Substitutions in a nanobody against a bacterial PIN domain-containing protein

The target, a bacterial PIN domain-containing protein: MPGITFDAGGLIAVDRHERRITVLLARASETRARVTIPASVLAQAIRKPERQVRLARLIRQPTTDVIDLDRVDATHVGRLLAVSGTADIVDAHVVVCARRAHQRVVTSDPDDLLRLDPSLEVLVV

The starting nanobody: DVQLVESGGGLVQPGGSLRLSCAYSGSTSNIFFMDWYRQAPGKERELVAGIGIGDSTYADSTNYADSVKGRFTISRDSAKNTVYLQMNSLKPEDTAVYYCNAFSLAGIDFYDYWGQGTQVTVSS

In silico complex, binder last:
Amino acid sequence: MPGITFDAGGLIAVDRHERRITVLLARASETRARVTIPASVLAQAIRKPERQVRLARLIRQPTTDVIDLDRVDATHVGRLLAVSGTADIVDAHVVVCARRAHQRVVTSDPDDLLRLDPSLEVLVV
Amino acid sequence: DVQLVESGGGLVQPGGSLRLSCAYSGSTSNIFFMDWYRQAPGKERELVAGIGIGDSTYADSTNYADSVKGRFTISRDSAKNTVYLQMNSLKPEDTAVYYCNAFSLAGIDFYDYWGQGTQVTVSS
Repeated sequence: MPGITFDAGGLIAVDRHERRITVLLARASETRARVTIPASVLAQAIRKPERQVRLARLIRQPTTDVIDLDRVDATHVGRLLAVSGTADIVDAHVVVCARRAHQRVVTSDPDDLLRLDPSLEVLVV
Repeated sequence: DVQLVESGGGLVQPGGSLRLSCAYSGSTSNIFFMDWYRQAPGKERELVAGIGIGDSTYADSTNYADSVKGRFTISRDSAKNTVYLQMNSLKPEDTAVYYCNAFSLAGIDFYDYWGQGTQVTVSS
């Protein structure tokens, strides 16, 4: 069962308890689908973690993988930015993570992600 | 695939009422939400009202844009596979093309289906 990767818009939707993402997370839990969160995305979504209880709960799930932007992924990100002619490191990290995991990206604004990879599968929330 | 057909639009004076209908057919078992959106000339499409479908925790739960609360009511008739938007106390700023949307979820795959739209014009 393929899982899902979040960008910042997707995590903000979780934080706000928006109805589409709430249904998606319930189904992911039922099917034990993997959830991928690039750590760079957390830097965009977390401000007051003590108040963001839904994000904390998601991050702590045993089926959630938080992926650091390490040296290997930094190289992949750099190459993707060069090939695409773009500059957004966090968006590129999302694409790298989603490609590796064979996952769709949960996003509120798919245009920048699709510019990086037009073949990327997205779930718009 | 899901097919959506809107009806019930038209021209109405300020303060008047209209009832929009959206009949849905096809592969309807995975529909989770039925929503009405609207788009006025030169503006982005915006959510107006939504209702939960099926046997989920969200079944028959409703939500509304602040601009229509108290004036619009969304409802459904599951026997007819139809969703209604009752629009009362209409204002000129409600003038728009109204679109029906079906949000379907198969496993973790999202699908949006859209109708062709129905024009609502509120004018003196």

The target site centers on a helical stretch from Arg19 to Ala28, where arginines surround the nonpolar Val23 and Leu24. Nearby lie a strand carrying Leu123 and a loop carrying Arg104. Each chain is numbered sequentially, without an antibody scheme. All structures and outcomes here are computed, and none has been measured. Each step modifies the current lead, the best design so far.

1. What does p.Leu105Phe + p.Asp109Ser + p.Phe110Leu do in CDR3? Predicted binding is weaker. Originally, Leu105 and Phe110 cover target Leu24, while Asp109 forms a salt bridge with target Arg104. The variant has no reliable pose, and the loss cannot be assigned to one substitution.

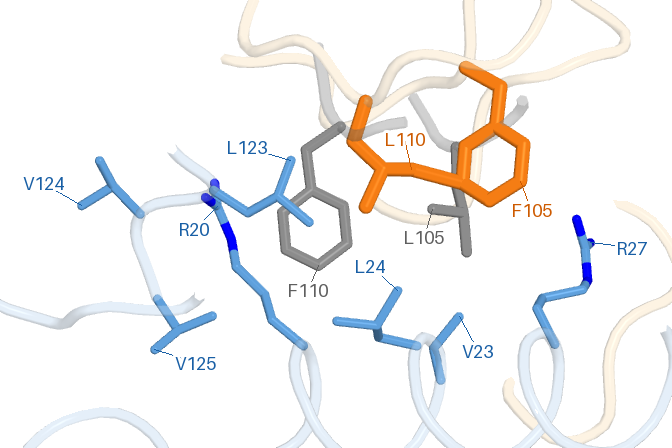
p.Phe110Leu and p.Leu105Phe are overlaid on the earlier pose, with old side chains gray, new ones orange, and target residues, including Val23, Leu24 and Leu123, blue. Dashes in these pictures mark polar contacts in a single prediction; a bond that most other predictions lack is treated as absent in the text.

2. How does p.Asp35Trp fare in CDR1? It gives much weaker predicted binding. Asp35 pairs with target Arg19, and bulky, neutral tryptophan cannot keep that salt bridge, which may explain why no dependable pose emerges.

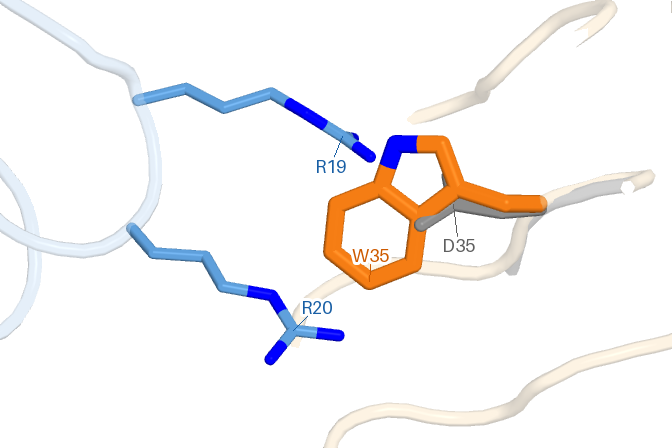
p.Asp35Trp is overlaid on the earlier pose beside target Arg19 and Arg20.

3. What follows from p.Phe103Tyr + p.Leu105Val + p.Gly107Ala in CDR3? Predicted binding weakens. In the current lead, Phe103 rests against target Arg20, Leu105 spans target Val23, Leu24 and Arg27, and Gly107 grazes that last arginine. Shorter valine may cover less of the helix, but the variant's placement is uncertain.

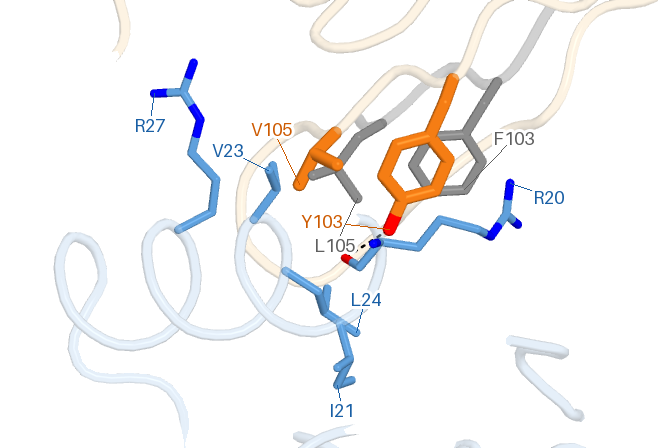
p.Phe103Tyr and p.Leu105Val appear with target Arg20, Val23, Leu24 and Arg27.

4. Does p.Asp112Ser change anything? Predicted binding becomes much weaker, with no trustworthy pose. This CDR3 aspartate forms a salt bridge with target Arg20. Serine is polar but neutral, so the missing charge is the likely cause.

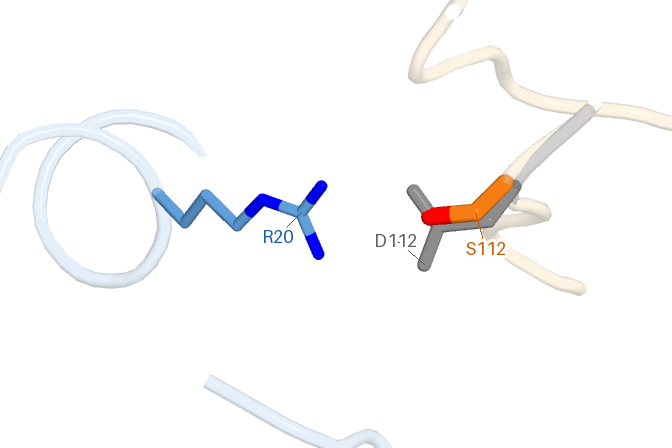
p.Asp112Ser is superimposed on the earlier pose near target Arg20.

5. What about p.Phe103Lys? The result is weaker predicted binding. A ring lying against target Arg20 gives way to a positive charge. Repulsion is plausible, though the new contacts cannot be established.

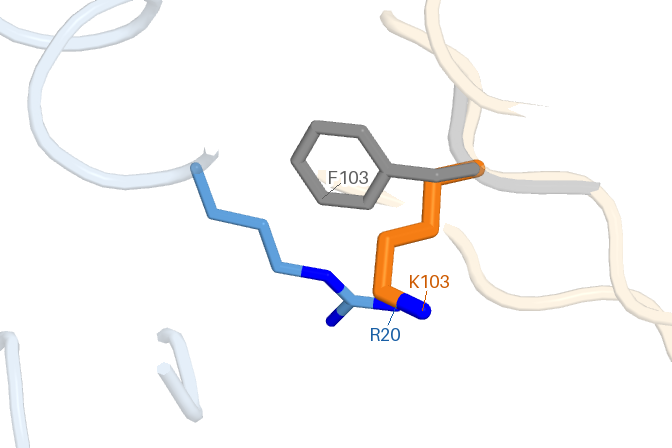
p.Phe103Lys is set onto the earlier pose beside target Arg20.

6. How does p.Asp35Arg + p.Phe103Ser + p.Phe110Leu compare? Predicted binding is far weaker, and the starting design remains the current lead. The substitutions reverse the charge facing target Arg19 and remove rings from target Arg20, Leu24 and Leu123. Each could hurt, and the pose is unresolved.

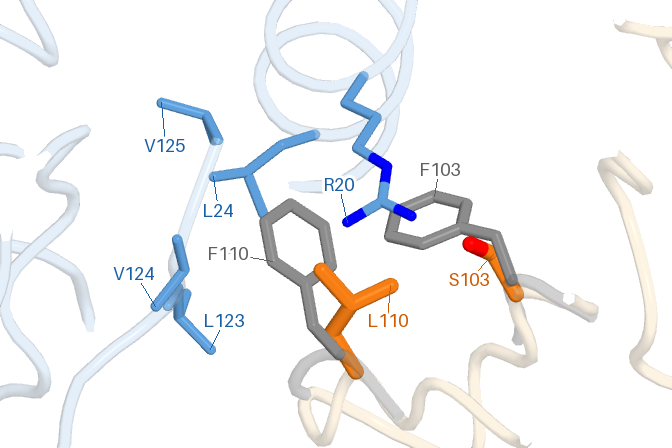
p.Phe110Leu and p.Phe103Ser are overlaid on the earlier pose near target Arg20, Leu24 and Leu123.

7. What happens with p.Tyr58Phe in CDR2? Predicted binding is stronger, and this becomes the current lead. Tyr58 lies against target Thr22 and Val23, whereas Phe58 meets target Arg19 and Thr22. Losing the hydroxyl may let the ring settle more comfortably against their nonpolar parts.

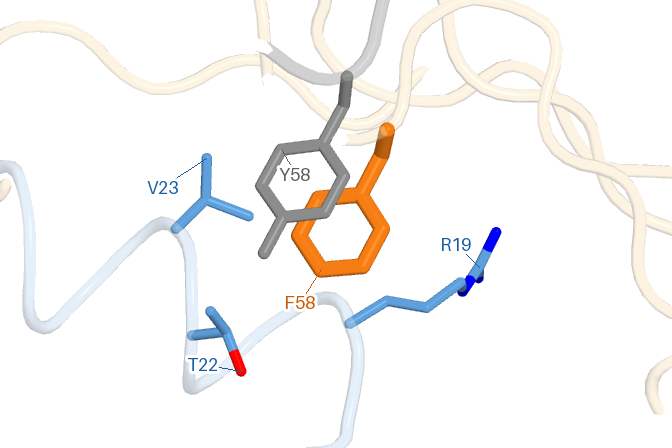
p.Tyr58Phe appears with target Arg19, Thr22 and Val23.

8. What does p.Ile108Leu do in CDR3? It makes predicted binding much stronger and is carried forward. Ile108 touches target Gly3, Leu24, Ala28 and Ala33, while Leu108 touches target Met1, Leu24, Arg27 and Ala28. The binder's Gly107 backbone gains a hydrogen bond to target Arg27, and Phe110 reaches target Arg20 and Val125, although binder Phe32 and Asn63 lose packing. Moving the side chain's branch outward probably seats the whole loop better.

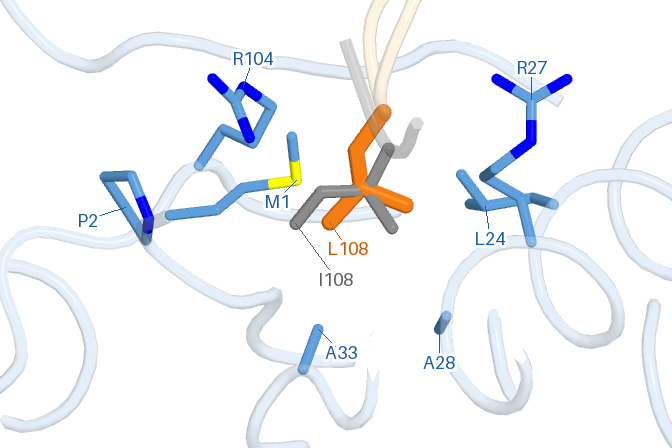
p.Ile108Leu is shown among target Met1, Leu24, Arg27 and Ala28.

9. Does p.Gly107Met make a difference? Predicted binding is essentially unchanged, so the current lead stays. The backbone hydrogen bond to target Arg27 disappears, while Met107 brushes target Arg104 and binder Asp109 gains packing there. These changes may cancel.

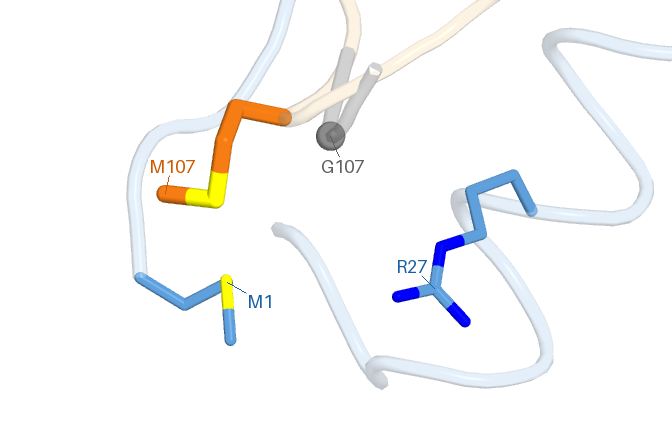
p.Gly107Met appears beside target Met1 and Arg27.

10. What comes of p.Phe103Leu + p.Leu108Gly? Much weaker predicted binding follows, without a reliable pose. The ring against target Arg20 is gone, as is the side chain meeting target Met1, Leu24, Arg27 and Ala28. Either loss could contribute.

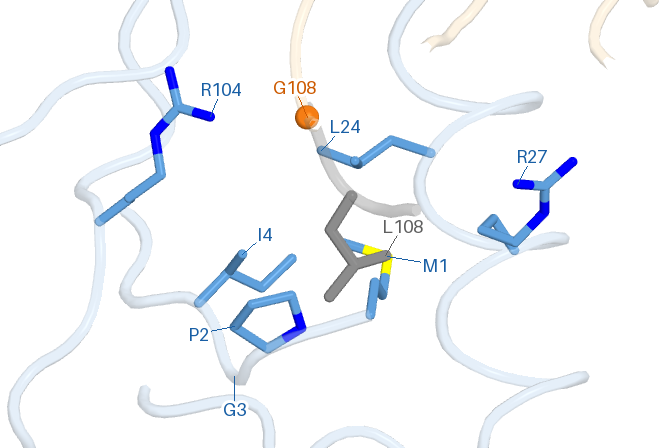
p.Leu108Gly is shown with target Met1, Pro2, Leu24 and Arg27.

11. How does p.Phe33Ile + p.Leu108Ile turn out? Predicted binding is much weaker. Phe33 in CDR1 covers target Arg19 and Val23, but the variant adopts a different pose, with Ile33 against target Val53 and Arg57 and Ile108 lacking a stable contact. Undoing step 8 probably accounts for some of the loss.

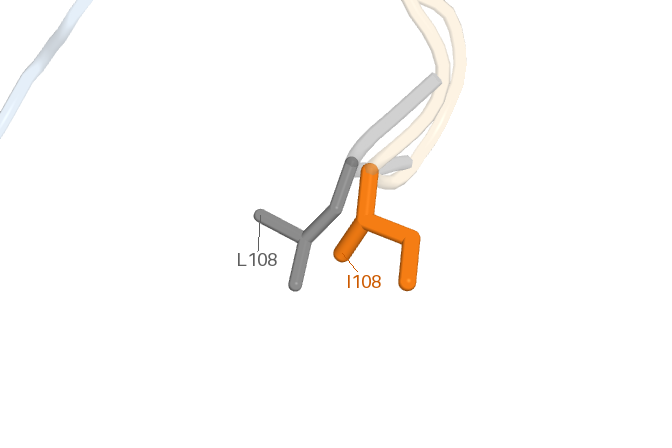
p.Leu108Ile is shown with the old binder overlaid on the new pose and no target residue close enough to draw.

12. What about p.Leu108Phe? Predicted binding is weaker. The ring keeps target Leu24, Arg27 and Ala28 and trades Met1 for Pro2, Ile4 and Ala33, while its backbone hydrogen-bonds to target Arg104. Binder Phe58 loses contact with target Arg19, but overall the contacts do not clearly explain the decline.

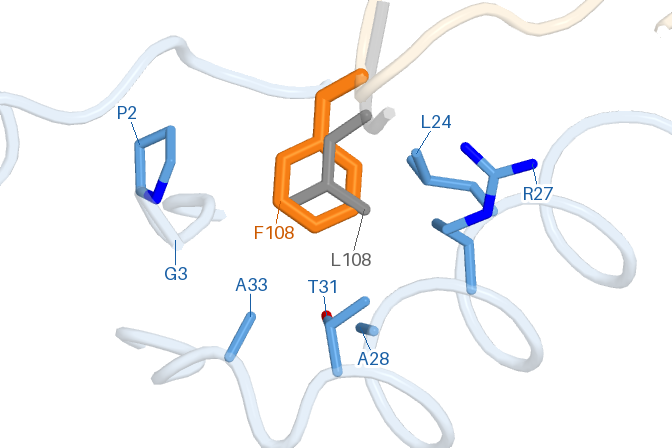
p.Leu108Phe appears among target Pro2, Leu24, Arg27, Ala28 and Ala33.

13. Where does p.Phe58Tyr + p.Phe103Trp + p.Phe110Leu take the design? To much weaker predicted binding. The pose shifts, and although Trp103 adds target Val23, Tyr58 keeps only target Val23 and Leu110 only target Leu123. Binder Gly107 loses its hydrogen bond, and Leu108 leaves target Leu24. This widespread loosening probably outweighs the gain.

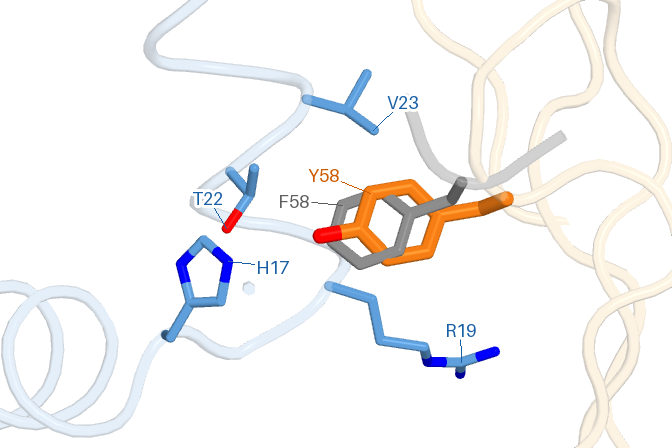
p.Phe58Tyr is shown with target His17, Arg19, Thr22 and Val23.

14. What is the effect of p.Leu108Ala? Predicted binding is far weaker. Alanine touches target Pro2 and makes a backbone hydrogen bond to target Arg104, but leucine's helix contacts vanish, along with Gly107's bond to target Arg27. A methyl group seems too small for this space.

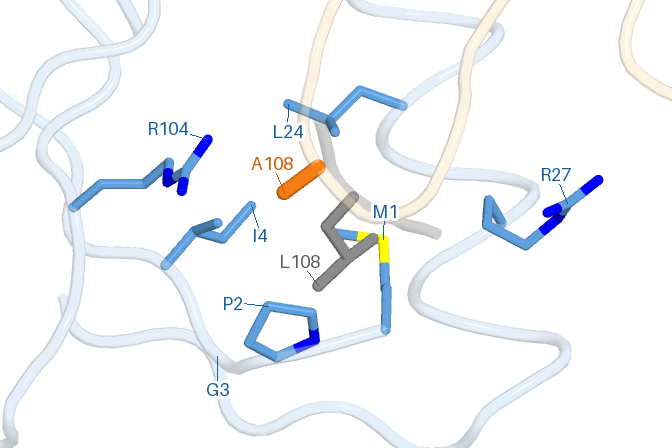
p.Leu108Ala appears with target Pro2, Leu24, Arg27 and Arg104.

15. How does p.Phe103Trp fare alone? It weakens predicted binding. Tryptophan keeps target Arg20 and adds Val23. Binder Phe33 and Asn101 gain contact with that arginine, while Phe110 loses it. The larger ring may disturb a better arrangement.

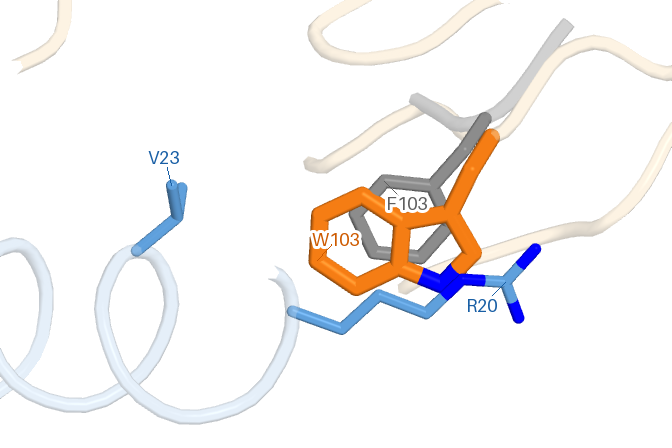
p.Phe103Trp is shown beside target Arg20 and Val23.

16. What does p.Gly50Trp + p.Phe58Tyr + p.Leu105Tyr bring? Much weaker predicted binding, with uncertain placement. Gly50 in CDR2 skims target Arg19 and Leu105 lies on the helix, so large rings could crowd either spot. The variant also undoes step 7, and these effects cannot be separated.

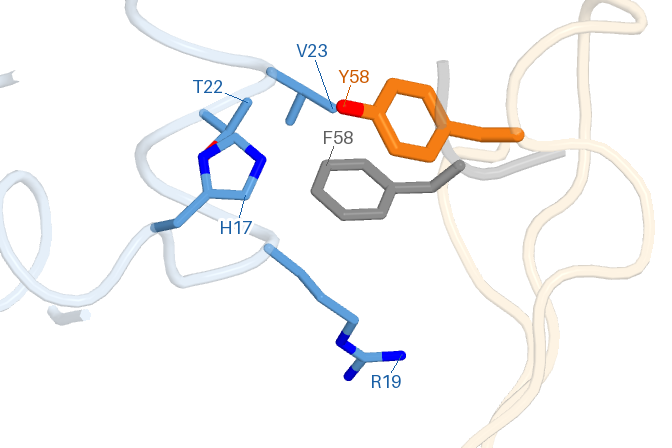
p.Phe58Tyr is overlaid on the earlier pose near target His17, Arg19, Thr22 and Val23.

17. What happens with p.Thr57Glu + p.Gly107Met? Predicted binding is stronger, and both substitutions join the current lead. Thr57 in CDR2 has no consistent contact, whereas Glu57 hydrogen-bonds to target His17. Met107 exchanges the bond to target Arg27 for light contact with target Met1 and Arg104, and binder Asp109 again gains packing. Since Met107 alone changes little in step 9, Glu57 probably drives the gain.

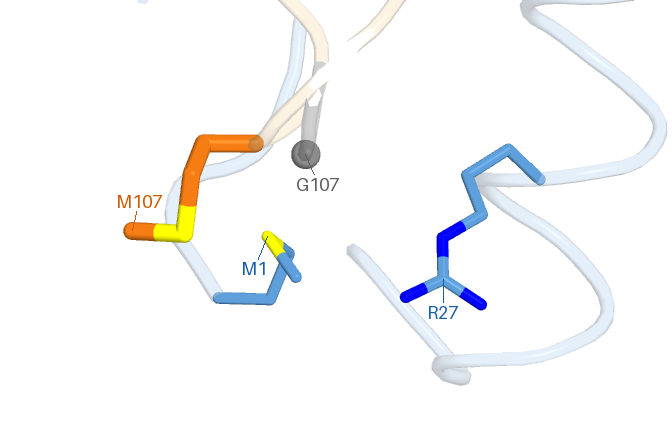
p.Gly107Met is shown with target Met1 and Arg27.

18. How does p.Phe32Glu + p.Asn101His + p.Ser104Ala compare? Predicted binding strengthens, and all three are kept. Glu32 in CDR1 preserves the contact with target Val23 and adds a salt bridge to target Arg27. In CDR3, position 101 still only grazes target Arg20, and position 104 still lacks a lasting contact. Framework Asn63 loses a hydrogen bond to target Arg19. The new salt bridge is a plausible contributor, but no variant isolates it.

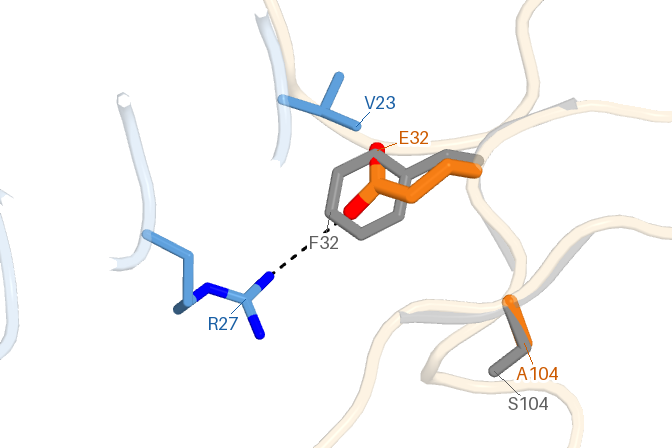
p.Phe32Glu and p.Ser104Ala appear with target Val23 and Arg27.

The best design overall comes from step 18 and has much stronger predicted binding than the start, with a confidently modelled interface. It carries p.Phe32Glu + p.Thr57Glu + p.Tyr58Phe + p.Asn101His + p.Ser104Ala + p.Gly107Met + p.Ile108Leu.

Its sequence: DVQLVESGGGLVQPGGSLRLSCAYSGSTSNIEFMDWYRQAPGKERELVAGIGIGDSEFADSTNYADSVKGRFTISRDSAKNTVYLQMNSLKPEDTAVYYCHAFALAMLDFYDYWGQGTQVTVSS

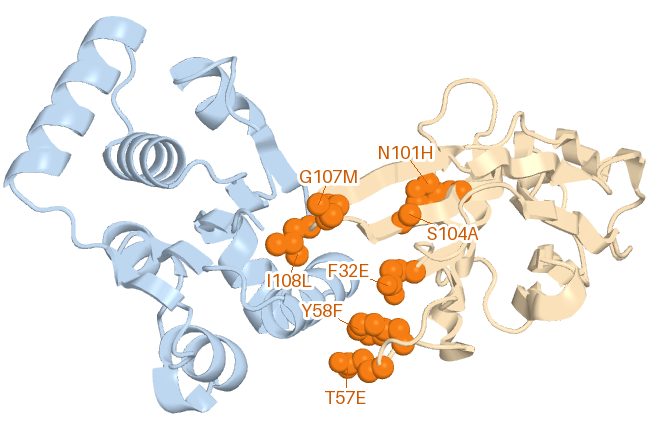
The final complex shows the target in pale blue and the binder in pale orange, with side chains that differ from the start as orange spheres.

Against this target, the predictions favor acidic side chains facing the arginines, around a closely fitted nonpolar center. Binder Asp35 and Asp112, paired with target Arg19 and Arg20, have the clearest support. Binder Asp109, Glu32 and Glu57 meet target Arg104, Arg27 and His17 respectively, though their evidence comes from combined substitutions.

For packing, the predictions favor leucine at binder position 108 and phenylalanine at 58 and 103. Binder Phe33, Leu105 and Phe110 complete the surface and appear worth keeping, although none is changed alone. The predictions argue against removing the charge at 35 or 112, placing lysine or tryptophan at 103, restoring the hydroxyl at 58, or making 108 smaller, bulkier or differently branched.